A tryptophan on a strand of the target, a (deoxy)nucleoside triphosphate pyrophosphohydrolase from Lunatimonas, lies where a 66-residue minibinder meets it with a helix and a strand.

Target: MIEVTCAVICLNGRILSVKRAMGKPRPGKWEFPGGKIKKGETEIDSLKREILEELGVEIVIGARLNPVEHSYPDIRIRLIPFLATVTNPAVRLVDHSELVWLPFEMLYELDWSEADLGVLDQLNAAKVFENNKPGRTNLRRA

Starting design: MTVEEAFRIADKIEAAAERNSDSVDVFLTLKSDDVYLVFLRATKDGKTRRYRYRVRADLSVRLLRR

In silico complex, binder last:
């Protein structure tokens, strides 16, 4: 079983999702950014490294969420999600084909990697972002 | 351009569209280091229209063809 970390990066009511490059396994699927834990790394060190490599930013890591275990035909993974935010939001796309910043309610419209959908389900069930929309109502300034 | 600057522009686009729509959804993608695309999905009378705006580092905004 391969351990993989990922970051649920939220800024101003929008959540960052990235699209896997077409030359990788599960090509074109959406995921939360992250990667495999290397030998000798902690979960947090791994996540900070992967985010810096993939997006060019430093993150502030918040709560650790429950791991999601998933079996693909040729590999089993344990996906370990963390809530996070960025401190210097000059995000760059280095290794993924696309990124989007979406309100939580639109996330289910993406074609997620199966394990990452389990992370979405966890966030939804716990109502992590229920009241964290961008200022979209007439009762609030935009 | 920071992502927060792009978000503020997206919020303004959304607010303007909300005045003439039954529902509006807005999301953003990074096109290059200094360029964001803002996507607007607006529904009125059961019809949905999609618009793309290009936001550059000087905060200029251009509606792209559909």
């Amino acid at each position: 079983m391969i351990e993989v970390t990922c970051a649920v990066i939220c800024l101003n009511g929008r959540i960052l999702s990235v699209k896997r490059a077409m030359g990788k396994p599960r090509p074109g699927k959406w995921e939360f950014p992250g990667g495999k834990i290397k030998k000798g790394e902690t979960e947090i060190d791994s996540l900070k490294r992967e985010i810096l490599e993939e997006l060019g930013v430093e993150i502030v890591i918040g709560a650790r969420l429950n791991p999601v275990e998933h079996s693909y035909p040729d590999i089993r993974i344990r996906l370990i999600p963390f809530l996070a935010t960025v401190t210097n939001p000059a995000v760059r796309l280095v290794d993924h084909s696309e990124l989007v910043w979406l309100p939580f309610e639109m996330l289910y419209e993406l074609d997620w990697s199966e394990a990452d959908l389990g992370v979405l389900d966890q966030l939804n069930a716990a109502k992590v972002f229920e009241n964290n929309k961008p200022g979209r109502t007439n009762l609030r300034r935009a | 351009m920071t992502v927060e600057e792009a978000f503020r522009i997206a919020d303004k686009i959304e607010a303007a569209a909300e005045r003439n729509s039954d529902s509006v959804d807005v999301f953003l993608t990074l096109k290059s280091d200094d360029v964001y695309l803002v996507f607007l999905r607006a529904t009125k009378d059961g019809k949905t229209r999609r618009y793309r705006y290009r936001v550059r580092a000087d905060l200029s905004v251009r509606l792209l063809r559909r």

All structures and binding outcomes here are computed, not measured. Target residues take three-letter names, such as Trp101, while binder residues are spelled out. Each mutant is compared with the working design, the best so far, and replaces it only if predicted to bind better.

Helix residue glutamate 4 rests on Pro89, and phenylalanine 7 on Leu11, Asn12, Arg14 and Trp101; valine 26, on the first strand, grazes Pro103 and Met106. Would changing glutamate 4 to proline, phenylalanine 7 to tryptophan and valine 26 to asparagine be expected to raise or lower binding? Lower it, most likely. No reliable pose emerges. The larger ring may not fit, but any of the three could be responsible.

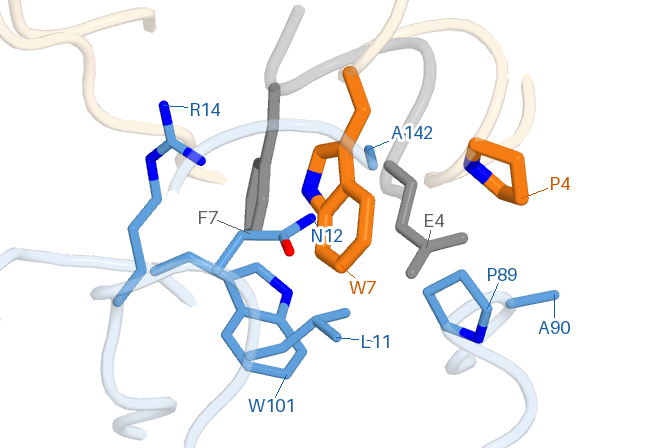
Phenylalanine 7 to tryptophan and glutamate 4 to proline near Trp101 and Pro89, with old side chains gray, new ones orange and target residues blue. Each close-up shows one of several predicted models, with close polar atoms joined by dashes; some don't hold up in repeat predictions, and the text doesn't count them.

On the first strand, aspartate 25 touches Met106 and forms a salt bridge with Arg136. Does changing aspartate 25 to leucine enhance predicted affinity? Yes, and this becomes the working design. Leucine lies against Glu105 and Met106, while glutamate 14 and the backbone of valine 26 engage Arg14. A nonpolar neighbor probably suits the methionine better than a charge does.

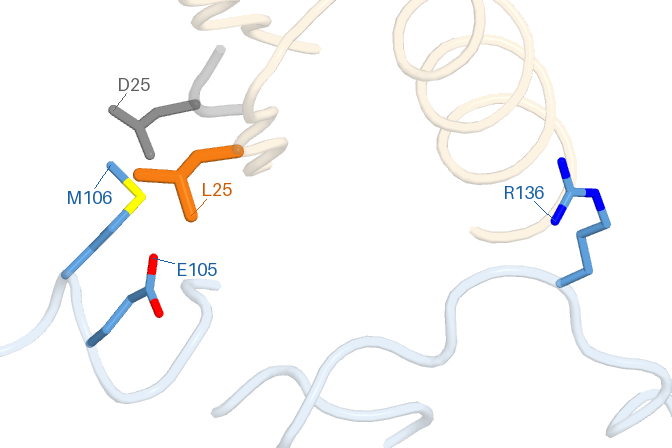
Aspartate 25 to leucine, with Glu105, Met106 and Arg136.

Now come glutamate 4 to serine, glutamate 18 to isoleucine, leucine 25 to valine and tyrosine 36 to alanine. Position 18 has no steady contact, position 36 brushes Trp101, and the others meet Pro89 and the Met106 helix. Would this mutant be expected to bind less well? Yes, weaker binding is predicted. The pose shifts and isoleucine reaches Arg136, Thr137 and Asn138, but valine only skims Met106, a loss that may outweigh the gains.

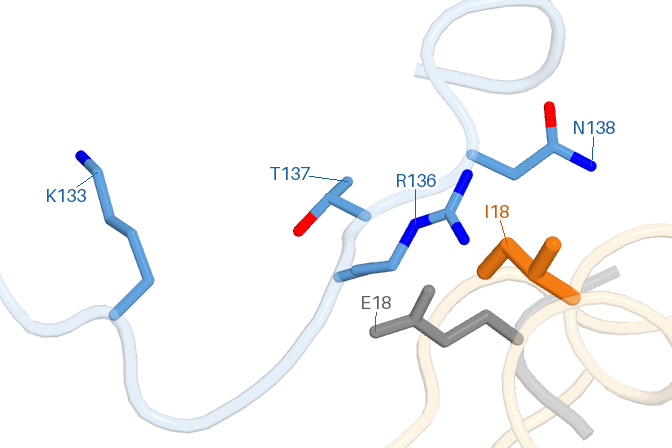
Glutamate 18 to isoleucine, with Arg136, Thr137 and Asn138.

Phenylalanine 27, on the first strand, covers Leu102 and Met106, while loop residue serine 32 makes no lasting contact. Does predicted binding survive glutamate 4 to aspartate, beside Pro89, with phenylalanine 27 to tyrosine and serine 32 to glycine? No, it weakens sharply, leaving no dependable pose. Glycine might loosen the loop, though the cause is not isolated.

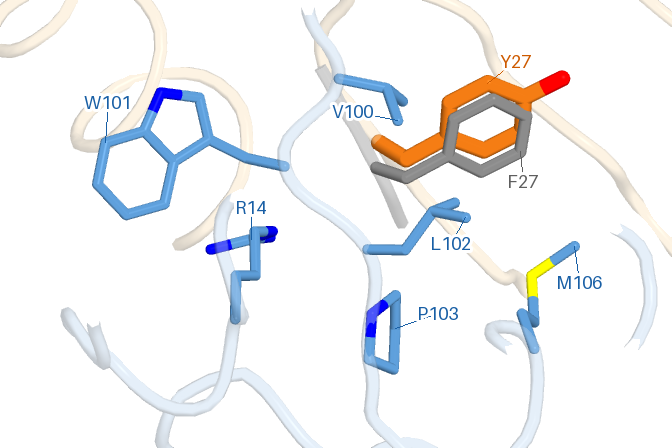
Phenylalanine 27 to tyrosine, with Val100, Leu102 and Met106.

Arg14 touches phenylalanine 7, pairs with aspartate 11 on the helix and hydrogen-bonds to the backbone of valine 26. Should phenylalanine 7 to tyrosine, aspartate 11 to glutamate and valine 26 to glutamate raise or lower binding? Lower it greatly, the prediction says. The binder finds no convincing placement, perhaps because all three substitutions disturb the surroundings of one arginine.

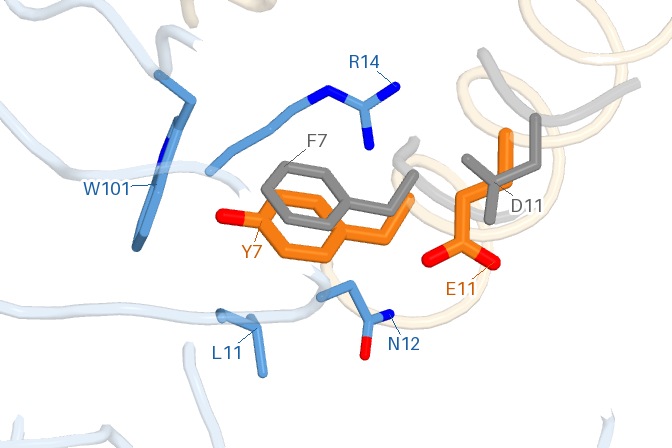
Phenylalanine 7 to tyrosine and aspartate 11 to glutamate, overlaid on the earlier pose near Arg14 and Trp101.

Helix residue valine 3 touches Pro89 and Trp101, phenylalanine 27 touches Leu102 and Met106, and leucine 37, on the second strand, has no steady partner. Do valine 3 to leucine, phenylalanine 27 to tyrosine and leucine 37 to glutamine enhance computed affinity? Yes, and all three are kept. The longer leucine 3 also reaches Leu11, plausibly filling that nonpolar patch better. In a shifted pose, leucine 30 pairs backbones with Leu99. Tyrosine keeps the old contacts, so it is not inherently harmful here.

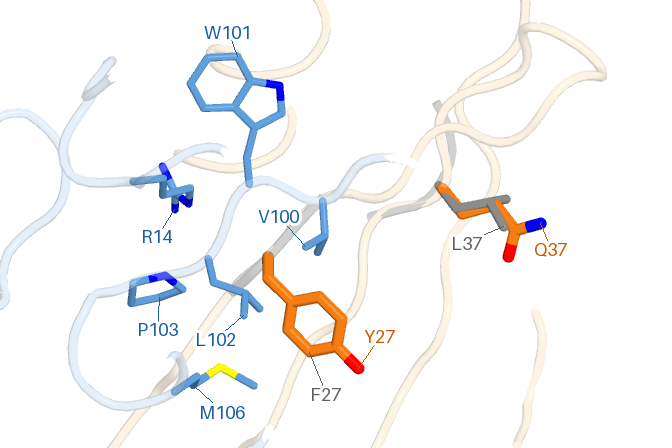
Phenylalanine 27 to tyrosine and leucine 37 to glutamine, with Leu102 and Met106.

The next mutant changes leucine 3 to lysine and phenylalanine 7 to tyrosine, both against Leu11 and Trp101, glutamate 14 to aspartate at its Arg14 salt bridge, and tyrosine 27 to phenylalanine over Met106. Would poorer binding be expected? Yes, far poorer binding is predicted, with no trustworthy pose. A charge in the nonpolar patch is one suspect, and a shortened reach to Arg14 is another.

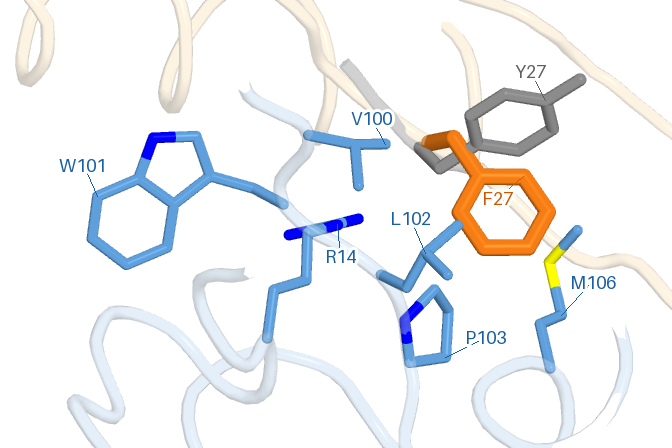
Tyrosine 27 to phenylalanine, overlaid on the earlier pose beside Leu102 and Met106.

On the strands, leucine 28 contacts Arg14 and Trp101, lysine 31 lies against Glu98, and arginine 41 pairs with Glu109. Does modelled binding survive leucine 28 to methionine, lysine 31 to asparagine and arginine 41 to isoleucine? No, it weakens. Methionine keeps Trp101 but loses Arg14, asparagine barely reaches Glu98, and the salt bridge disappears. Removing two positive charges opposite glutamates probably contributes.

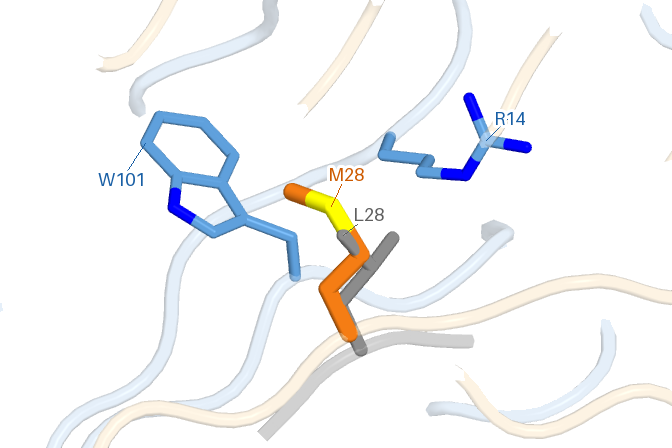
Leucine 28 to methionine, with Arg14 and Trp101.

Leucine 3 sits against Leu11, Pro89 and Trp101, while leucine 25 and tyrosine 27 share Met106. Would leucine 3 to valine, leucine 25 to isoleucine and tyrosine 27 to leucine be expected to raise or lower binding? Lower it substantially, with no credible pose. All remain nonpolar, which suggests that shape matters as well as greasiness.

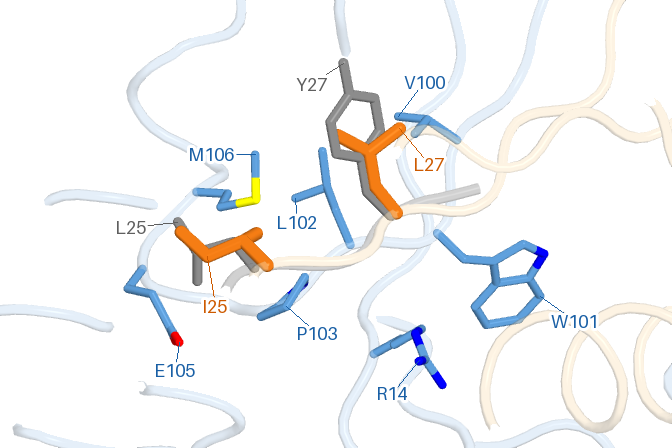
Tyrosine 27 to leucine and leucine 25 to isoleucine, with Leu102, Pro103 and Met106.

Take leucine 3 to isoleucine in that same patch, threonine 29 to methionine against Val100, and lysine 31 to asparagine against Glu98. Is predicted affinity enhanced? No, diminished. Methionine retains Val100, but isoleucine loses Leu11 and the backbone hydrogen bond to Pro89, and asparagine loses Glu98. Either residue's losses could account for the drop.

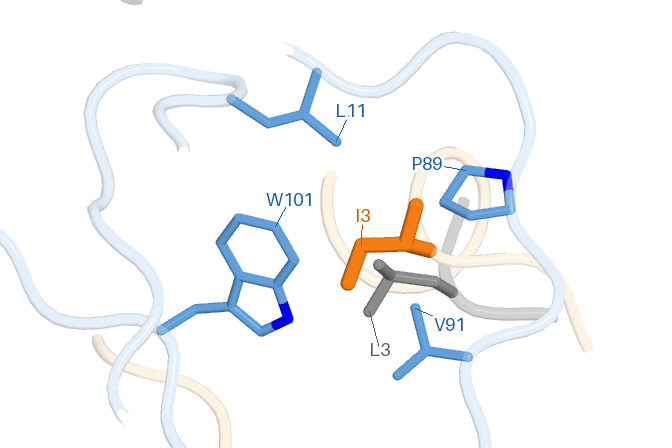
Leucine 3 to isoleucine, with Leu11, Pro89 and Trp101.

Another mutant combines leucine 3 to phenylalanine by Trp101, leucine 25 to phenylalanine by Pro103 and Met106, threonine 29 to arginine by Val100, and lysine 31 to valine by Glu98. Would it be expected to bind less well? No, comparable binding is predicted, so the working design stands. The pose shifts, phenylalanine 3 adds Val86 and Val91, and arginine forms a salt bridge with Glu98 as valine lets go. Gains and losses may cancel.

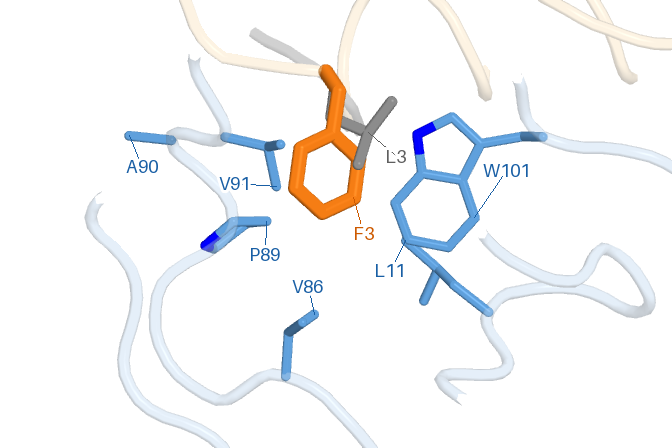
Leucine 3 to phenylalanine, with Leu11, Val86, Pro89, Val91 and Trp101.

Glutamate 18 has no steady partner, leucine 30 pairs backbones with Leu99, and lysine 31 touches Glu98. Does predicted binding survive glutamate 18 to tyrosine, leucine 30 to proline and lysine 31 to isoleucine? Yes, about intact, though nothing is kept. Proline, lacking an amide hydrogen, loses the backbone bond, and isoleucine leaves Glu98. New hydrogen bonds from threonine 29 to Leu99 and from tyrosine 18 to Gly135 may compensate.

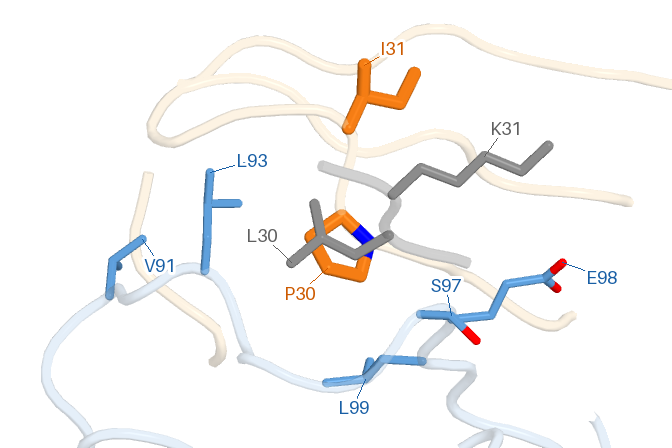
Leucine 30 to proline and lysine 31 to isoleucine, with Leu93, Glu98 and Leu99.

Leucine 3 and phenylalanine 7 share Leu11 and Trp101, and leucine 25 spans Pro103 and Met106. Should leucine 3 to isoleucine, phenylalanine 7 to leucine and leucine 25 to valine raise or lower computed binding? Lower it, by a wide margin. Isoleucine keeps its contacts this time, but leucine 7 loses Arg14 and valine loses Pro103. The smaller side chains probably cover too little surface.

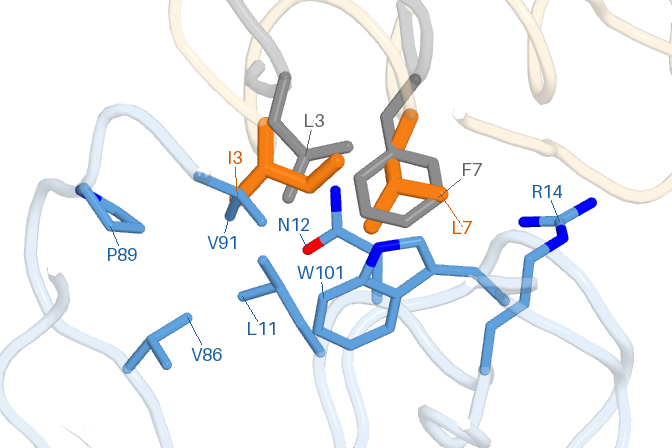
Leucine 3 to isoleucine and phenylalanine 7 to leucine, with Leu11, Arg14, Pro89 and Trp101.

Glutamate 4 now only brushes Pro89. Does glutamate 4 to aspartate, alone, enhance predicted affinity? No, it is comparable, and the working design stays. The shorter acid makes no steady contact, suggesting that this position contributes little.

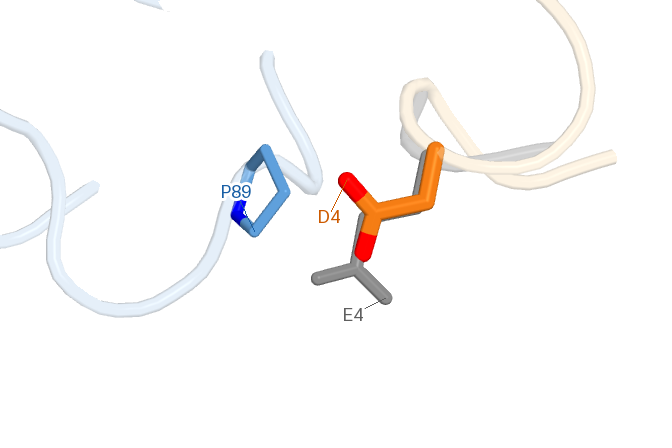
Glutamate 4 to aspartate, with Pro89.

Alanine 10 and asparagine 20 on the helix, and tyrosine 51 on the third strand, all lack steady contacts. Would poorer binding be expected from alanine 10 to leucine, asparagine 20 to arginine and tyrosine 51 to phenylalanine? No, better binding is predicted, and all three carry forward. Only leucine reaches the target, lying along Arg14, while aspartate 11 loses its salt bridge there. Covering the arginine's hydrocarbon stem may explain the gain.

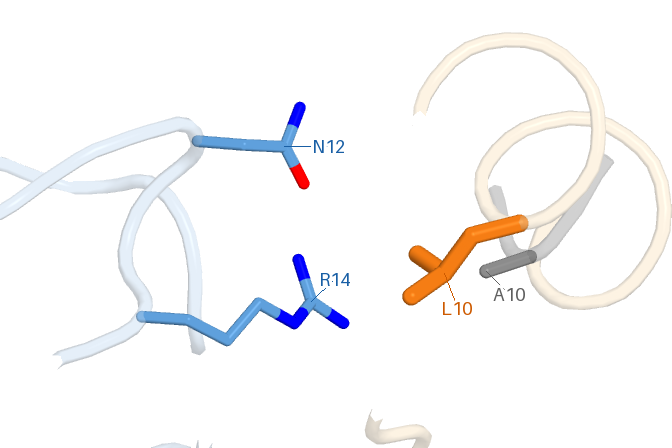
Alanine 10 to leucine, with Asn12 and Arg14.

Threonine 29 rests on Val100, while strand positions 35, 39 and 52 have no lasting contacts. Does modelled binding survive threonine 29 to alanine, valine 35 to threonine, phenylalanine 39 to histidine and arginine 52 to valine? Yes, and it improves, giving a new working design. Alanine only grazes the target, but leucine 30 gains Leu93 and lysine 31 forms a salt bridge with Glu98. The strand may settle better, though no single substitution can be credited.

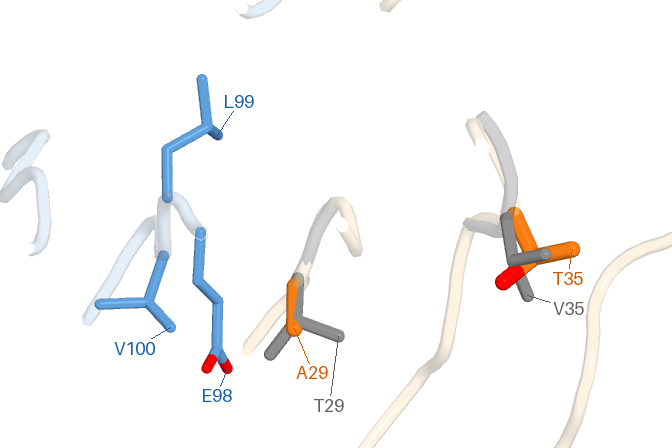
Threonine 29 to alanine and valine 35 to threonine, with Glu98, Leu99 and Val100.

Glutamate 4 still skims Pro89, and positions 64 and 66, at the binder's far end, make no steady contact. Would glutamate 4 to aspartate, leucine 64 to isoleucine and arginine 66 to glutamine be expected to raise or lower binding? Raise it, most likely, so they are kept. The contacts are essentially unchanged and do not explain why.

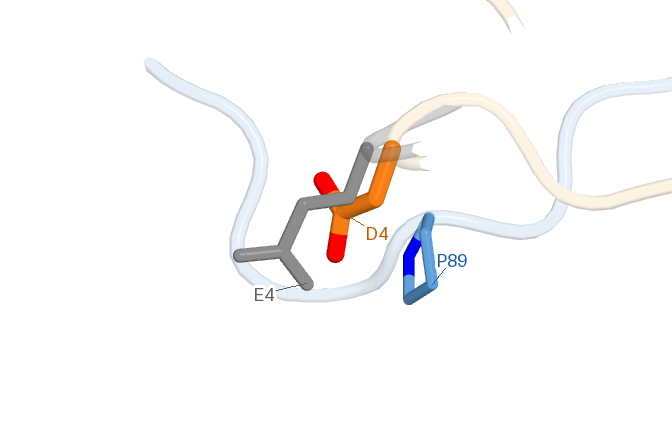
Glutamate 4 to aspartate, beside Pro89.

Glutamate 18 remains unpartnered, leucine 25 touches Glu105 and Met106, and arginine 41 pairs with Glu109. Do glutamate 18 to glutamine, leucine 25 to phenylalanine and arginine 41 to glutamine enhance predicted affinity? No, they diminish it. Glutamine 18 reaches Arg136 and phenylalanine keeps the leucine's partners, but neutral glutamine 41 cannot form the salt bridge, the likeliest cause.

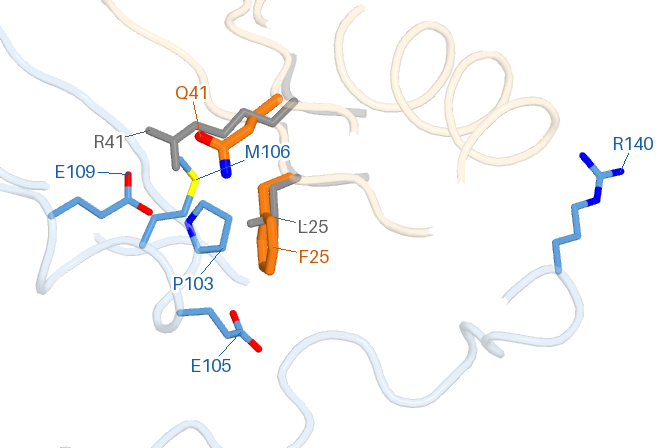
Leucine 25 to phenylalanine and arginine 41 to glutamine, with Glu105, Met106 and Glu109.

The working design therefore ends as the best overall, with a confidently modelled interface and far better predicted binding than the start: MTLDEAFRILDKIEAAAERRSDSVLVYLALKSDDTYQVHLRATKDGKTRRFVYRVRADLSVRLIRQ

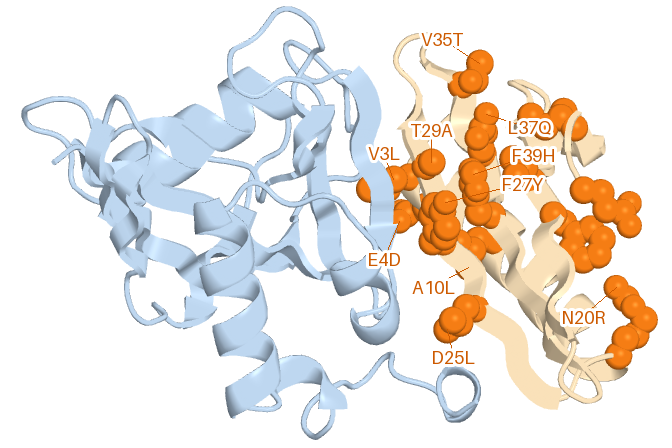
The final complex, with the target pale blue, the binder pale orange and side chains that differ from the start as orange spheres.

The predictions favor a binder whose first strand pairs with the target's, through backbone bonds from positions 28, 30 and 32 to Trp101, Leu99 and Ser97. On the helix, they favor leucine 3 and phenylalanine 7 against Leu11 and Trp101, with leucine 10 and glutamate 14 meeting Arg14. Leucine 25 and an aromatic ring at 27 suit the surface around Met106, while lysine 31 and arginine 41 complement Glu98 and Glu109.

They disfavor mutants that replace phenylalanine 7, put a charge at 3, swap leucine 3 or 25 for valine or isoleucine, or remove the charge at 41, although each of those substitutions came with others. Extra contacts from position 18 to the target's tail never accompany a predicted gain.